# A Nanobody Against Bacterial Nicotinamide-Nucleotide Amidase

The target is a bacterial nicotinamide-nucleotide amidase.

Target sequence: MTSLENQLAKLLQDHGLIIGTVESATGGMIAERLTSVSGASKYFKGGLVTYHNELKIRLCGVRYETLLAYGAVSPQVAEEMAAGGRKALGVDICLSDSGIAGPGGESAGKPVGLFYIGLATPEGVWSRKFIFKGNRGENRGQAVAAALKWAVEHLANG

Starting nanobody, numbered sequentially from its first residue: QVQLVESGGGLVQAGGSLRLSCAASGRTSSLSLMGWFRQAPGKEREFVAAIMLLVGYAYYADSVKGRFTISRDNAKNTVYLQMNSLKPEDTAVYYCAAADDFDDISVAEEYDYWGQGTQVTVSS

Everything reported here, structures and rankings alike, is computed by a model that judges the interface; nothing has been measured.

## CDR1 and CDR2 at Glu54 and Arg58

Trial 1 makes two replacements in the best design so far, which is still the starting nanobody: S32N in CDR1 and L54K in CDR2. Predicted binding is about unchanged, and the pair is not carried forward. Binder Leu54 lies against target Glu54 and Arg58, and its backbone hydrogen-bonds to Glu54. Lys54 keeps only the contact with Arg58, where two positive charges now sit close together. Asn32 rests more firmly against Glu54 than Ser32 did. The pose shifts, and the backbone hydrogen bonds from Leu53 and Val55 to Glu54 disappear, while Tyr59 gains contact with Tyr64. The like charges probably offset some of what is gained.

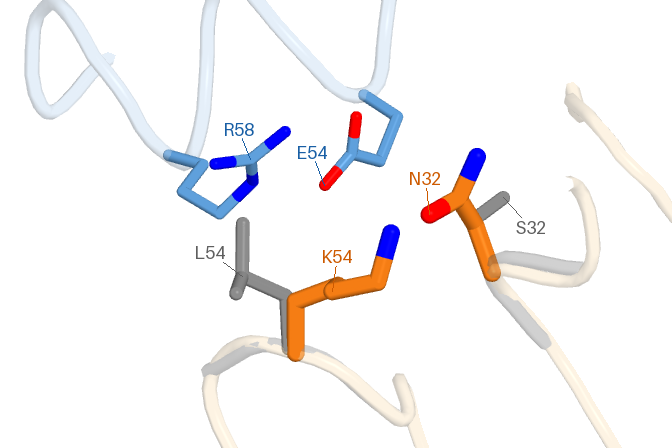
Close-up of S32N and L54K, with the old binder laid onto the new pose: old side chains gray, new ones orange, and target residues Glu54 and Arg58 blue. Dashes in these pictures mark polar contacts in a single prediction; the discussion ignores those that don't recur across predictions.

## CDR3 and its CDR2 neighbors

Trial 2 brings three CDR3 replacements, D101E, D103Y and I105L. Together they rank far lower, and the best design so far stays as it was. Before the change, the Asp101 side chain touches target His52 and hydrogen-bonds to the backbone of Asn53. Asp103 sits against Gly71 and hydrogen-bonds to the backbone of Ala72, and Ile105 lies on Leu68. The model offers no placement it trusts for the new side chains. One plausible cost is the loss of the negative charge at 103, but the three changes cannot be separated.

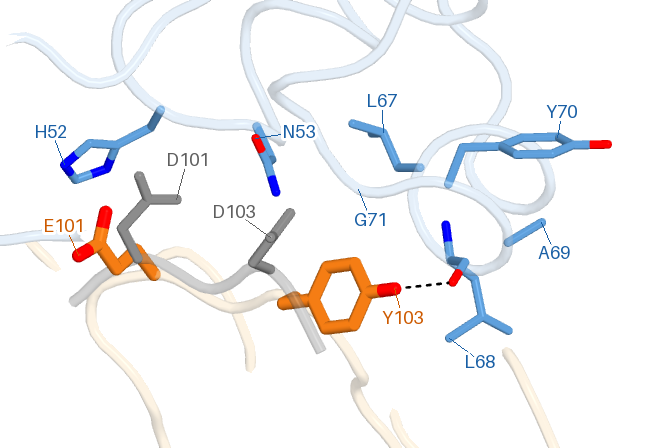
Close-up of D101E and D103Y, with target residues His52, Asn53, Leu67, Leu68, Ala69, Tyr70 and Gly71.

Trial 3 pairs Y57K in CDR2 with D101Y in CDR3. A large predicted loss follows, and neither replacement is kept. Tyr57 rests against target Tyr64, a contact between two aromatic rings, while Asp101 serves His52 and the Asn53 backbone as before. The new pose is too uncertain to show what replaces these contacts. Lysine puts a charge where an aromatic ring was, and tyrosine removes one where an acid was; either may contribute.

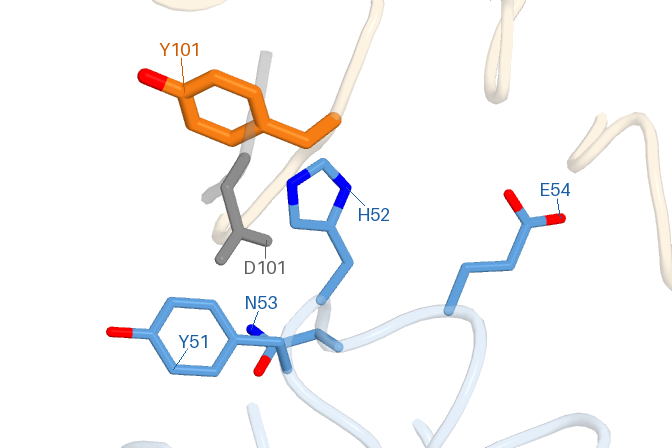
Close-up of D101Y, with target residues Tyr51, His52, Asn53 and Glu54.

Trial 4 stays within CDR2, with M52F and Y57K. This pair is also predicted to weaken binding severely, so the design is unchanged. Met52 is a flexible, greasy side chain lying on target Ile57 and Leu68, and Tyr57 again meets Tyr64. No reliable new contacts can be read for Phe52 or Lys57. The charge of lysine beside an aromatic residue is a likely burden, though the part played by the stiffer phenylalanine stays unknown.

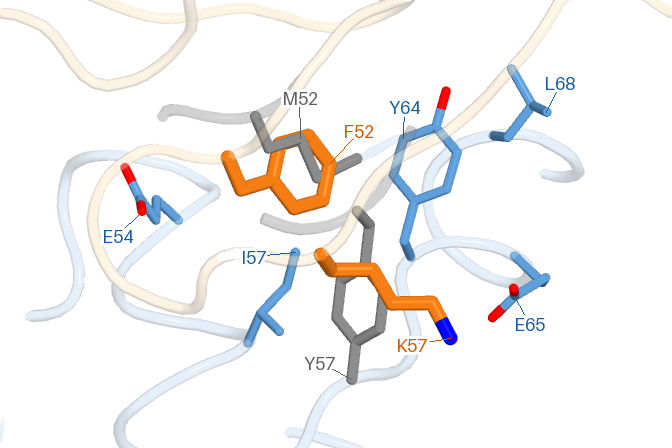
Close-up of M52F and Y57K, with target residues Glu54, Ile57, Tyr64, Glu65 and Leu68.

Trial 5 returns to CDR3 with D101S, F102K and D103H. The triple replacement ranks far lower and is set aside. It removes both aspartates that hydrogen-bond to target backbone, at Asn53 and Ala72, and also the Phe102 ring, which lies against Glu54 while its own backbone bonds to Asn53. The model cannot place the substitutes with confidence. Taking away two acids and an aromatic ring at once probably costs a good deal, but the shares cannot be divided.

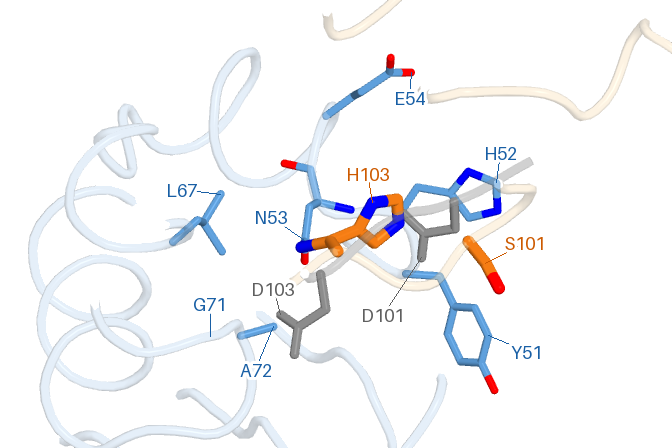
Close-up of D101S and D103H, with target residues Tyr51, His52, Asn53, Glu54, Leu67, Gly71 and Ala72.

## CDR2 and the acidic stretch of CDR3

Trial 6 makes the CDR2 replacements Y57M and A58T. Predicted binding hardly moves, and the best design so far remains in place. Met57 gives up the contact with target Tyr64 and only grazes Ile57; residue 58 has no lasting contact with the target in either form. Around them, Tyr59 and Phe102 both reach Tyr64, whereas Met52 leaves Leu68 and Val55 leaves Ile57. Asp103 exchanges its bond to the Ala72 backbone for one to Asn53. These gains and losses may roughly cancel.

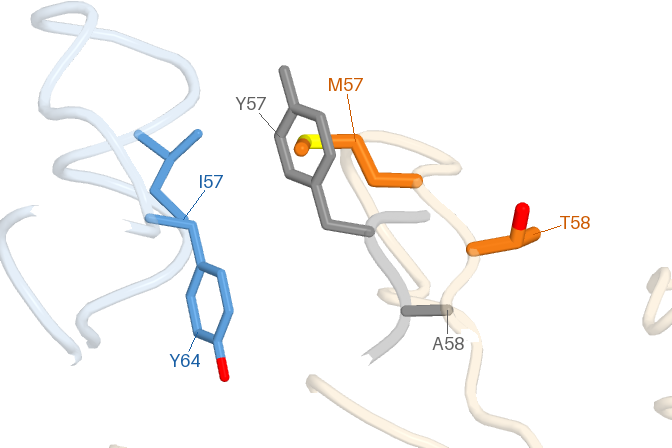
Close-up of Y57M and A58T, with target residues Ile57 and Tyr64.

Trial 7 combines L53F in CDR2 with D100E in CDR3. The result is a plain predicted loss, and the design stays as it was. Both positions meet the target through their backbones, 53 at Glu54 and 100 at His52, and both hydrogen bonds survive. The differences lie elsewhere: Met52 loses Leu68, Val55 loses Glu54 and Tyr57 loses Tyr64, while Tyr59 gains Tyr64 and Phe102 gains Ile57. The contacts do not settle why the balance is unfavorable.

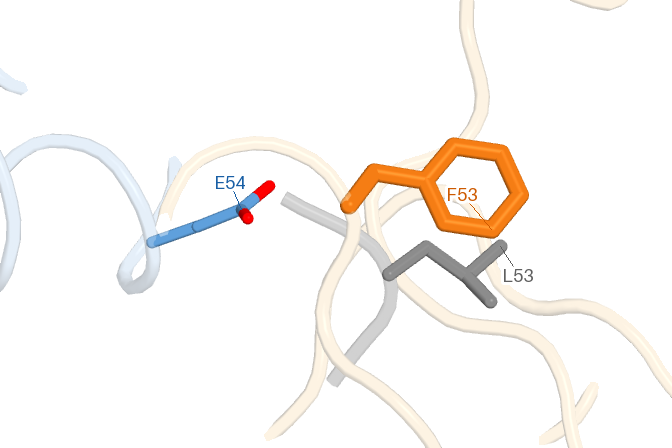
Close-up of L53F, with target residue Glu54.

Trial 8 places D101F and D103N in CDR3. The pair is predicted to weaken binding greatly and is not carried forward. Phe101 still lies against target His52 but no longer hydrogen-bonds to the Asn53 backbone. Asn103 leaves Gly71 and the Ala72 backbone and bonds to Asn53 instead. The pose shifts as well, with several CDR2 contacts rearranged. Losing both negative charges, and the backbone bonds they make, is a reasonable partial explanation.

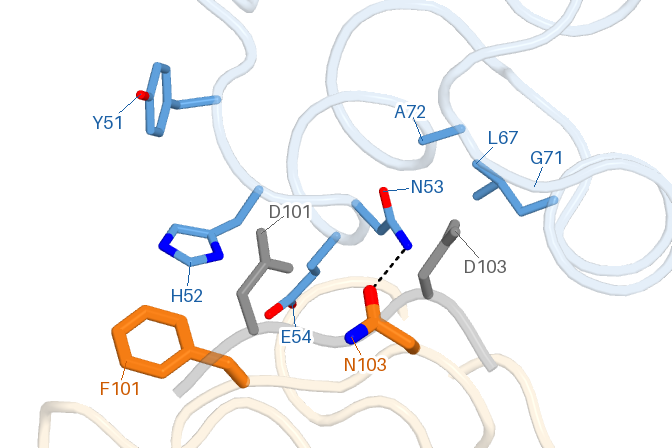
Close-up of D101F and D103N, with target residues Tyr51, His52, Asn53, Glu54, Leu67, Gly71 and Ala72.

Trial 9 joins A58T in CDR2 to D103E in CDR3. It ranks higher, and both replacements enter the best design so far. Glu103 does what Asp103 did, resting on target Gly71 and hydrogen-bonding to the Ala72 backbone, and Thr58 makes no lasting contact. Phe102 gains Ile57 and Tyr59 gains Tyr64, while Met52, Val55 and Tyr57 each lose a contact. Glutamate keeps the negative charge on a longer side chain, which evidently fits here, but the contacts alone do not explain the gain.

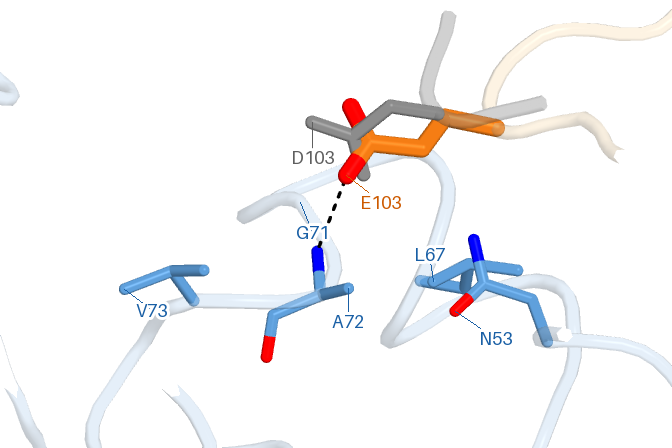
Close-up of D103E, with target residues Asn53, Leu67, Gly71, Ala72 and Val73.

## Around Ile57 and Tyr64

Trial 10 introduces Y57M in CDR2 and I105V in CDR3. A further predicted gain results, and both are carried forward. In the design from the previous trial, Tyr57 only grazes target Ile57; Met57 lies squarely against it. Position 105 now sits on Tyr64, with its backbone hydrogen-bonded there, and valine preserves both contacts. The better apolar contact from methionine is a likely contributor, though valine's share is not isolated.

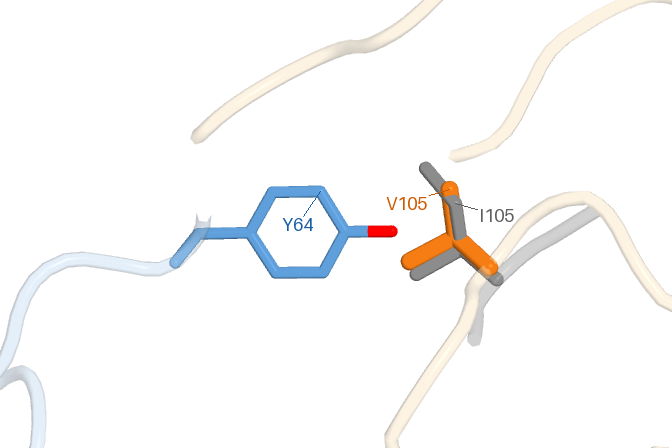
Close-up of I105V, with target residue Tyr64.

Trial 11 changes the same region with M57K, E103D and V105L. Predicted binding falls sharply, and the best design so far is retained. Lys57 has no lasting contact, so the one with target Ile57 is gone. Asp103 loses Leu67, Gly71 and the Ala72 backbone, bonding to Asn53 instead. Leu105 keeps both of its links to Tyr64. The losses at 57 and 103 probably matter, yet aspartate did reach the Ala72 backbone in the starting design, so its shorter length is not a full answer.

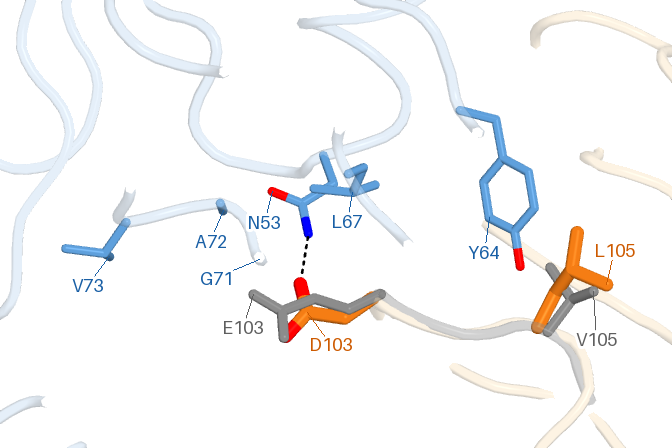
Close-up of E103D and V105L, with target residues Asn53, Tyr64, Leu67, Gly71, Ala72 and Val73.

Trial 12 touches all three loops, with S30M in CDR1, Y59V in CDR2 and V105M in CDR3. The trio is predicted to strengthen binding and becomes part of the best design so far. Residue 30 makes only slight contact with target His52 before and after. Val59 nearly gives up Tyr64, but Met57 now lies against that ring, Val55 regains Ile57, and Met105 keeps both its side-chain contact and its backbone bond at Tyr64. Apolar side chains appear to suit this area, although no single replacement can claim the gain.

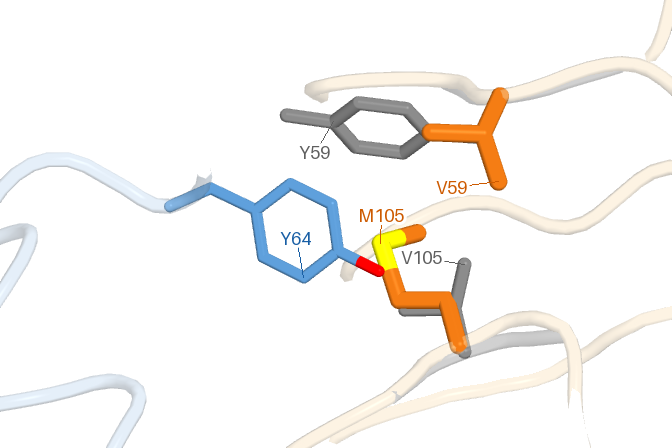
Close-up of Y59V and V105M, with target residue Tyr64.

## CDR1 and CDR3 facing His52 to Ala72

Trial 13 tests M30Y in CDR1 and D101T in CDR3. The pair ranks far lower and is dropped. Met30 has little contact to lose, whereas Asp101 touches target His52 and Asn53 and hydrogen-bonds to the Asn53 backbone. The model reaches no dependable pose for Tyr30 or Thr101. Threonine is polar but uncharged, so the missing negative charge may be part of the cost.

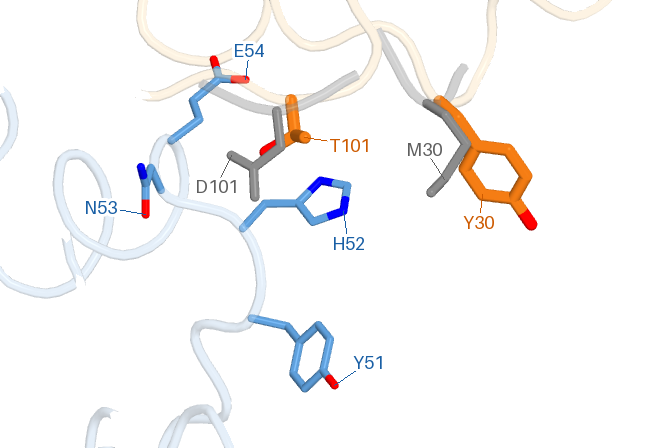
Close-up of M30Y and D101T, with target residues Tyr51, His52, Asn53 and Glu54.

Trial 14 sets S32T in CDR1 beside F102Y in CDR3. Another large predicted loss leaves the design unaltered. Ser32 hydrogen-bonds to target His52 and rests on Glu54; Phe102 lies against Tyr64 while its backbone bonds to Asn53. Both replacements are small, adding a methyl group and a hydroxyl group respectively. With no trustworthy new pose, the contacts cannot say which one is costly.

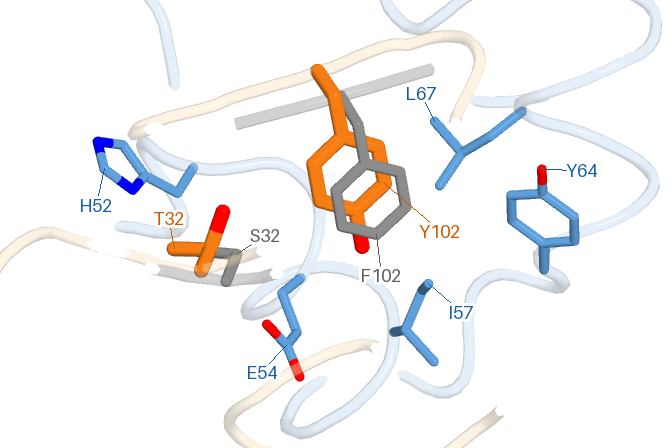
Close-up of S32T and F102Y, with target residues His52, Glu54, Ile57, Tyr64 and Leu67.

Trial 15 combines L54I in CDR2 with E103W in CDR3. It is predicted to weaken binding greatly, and neither replacement is kept. Ile54 reproduces every contact of Leu54 with target Glu54 and Arg58. Trp103 still touches Gly71, but its hydrogen bond moves from the Ala72 backbone to that of Leu67, and Asp101 loses its contact with Asn53. Swapping an acid for a bulky, neutral aromatic is the likelier source of the loss, though the pairing leaves some doubt.

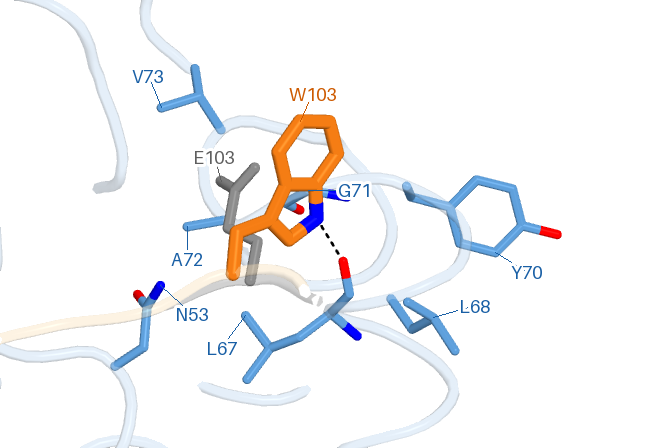
Close-up of E103W, with target residues Asn53, Leu67, Leu68, Tyr70, Gly71, Ala72 and Val73.

## What this target wants from a binder

The best design overall is the one reached in trial 12. It carries S30M, Y57M, A58T, Y59V, D103E and I105M, and its predicted gain over the starting nanobody is large.

Final sequence: QVQLVESGGGLVQAGGSLRLSCAASGRTSMLSLMGWFRQAPGKEREFVAAIMLLVGMTVYADSVKGRFTISRDNAKNTVYLQMNSLKPEDTAVYYCAAADDFEDMSVAEEYDYWGQGTQVTVSS

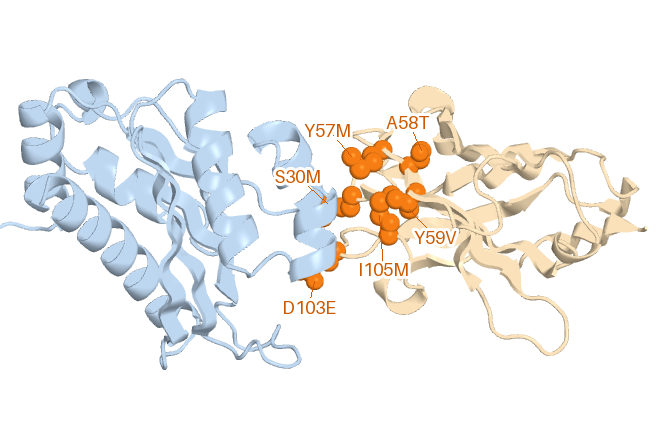
The whole final complex, with the target pale blue, the binder pale orange, and the side chains that differ from the start shown as orange spheres.

The predictions favor an acidic pair in CDR3. Aspartate at 101 meets His52 and the Asn53 backbone, and every design that replaces it ranks far lower, always with other changes present. At 103, glutamate sits in the best design, reaching Leu67, Gly71 and the Ala72 backbone; tyrosine, histidine, asparagine and tryptophan all appear in designs with large predicted losses. Between them, phenylalanine at 102 is best left alone, since neither lysine nor tyrosine appears in a successful combination.

Around Ile57 and Tyr64, the favored side chains are apolar. Methionine works at 57 in the right context, while lysine there accompanies a large loss each time. At 105, valine and methionine both occur in improved designs; leucine occurs only in poor ones, but never alone. Valine is tolerated at 59.

In CDR2, the backbones of residues 53 to 55 hold Glu54, and leucine at 54 also covers Arg58. A lysine there brings like charges together for no predicted benefit. Residues 30 and 58 touch the target little or not at all, so their contribution remains open. The main things to avoid are losing the acids at 101 and 103 and placing a positive charge at 57.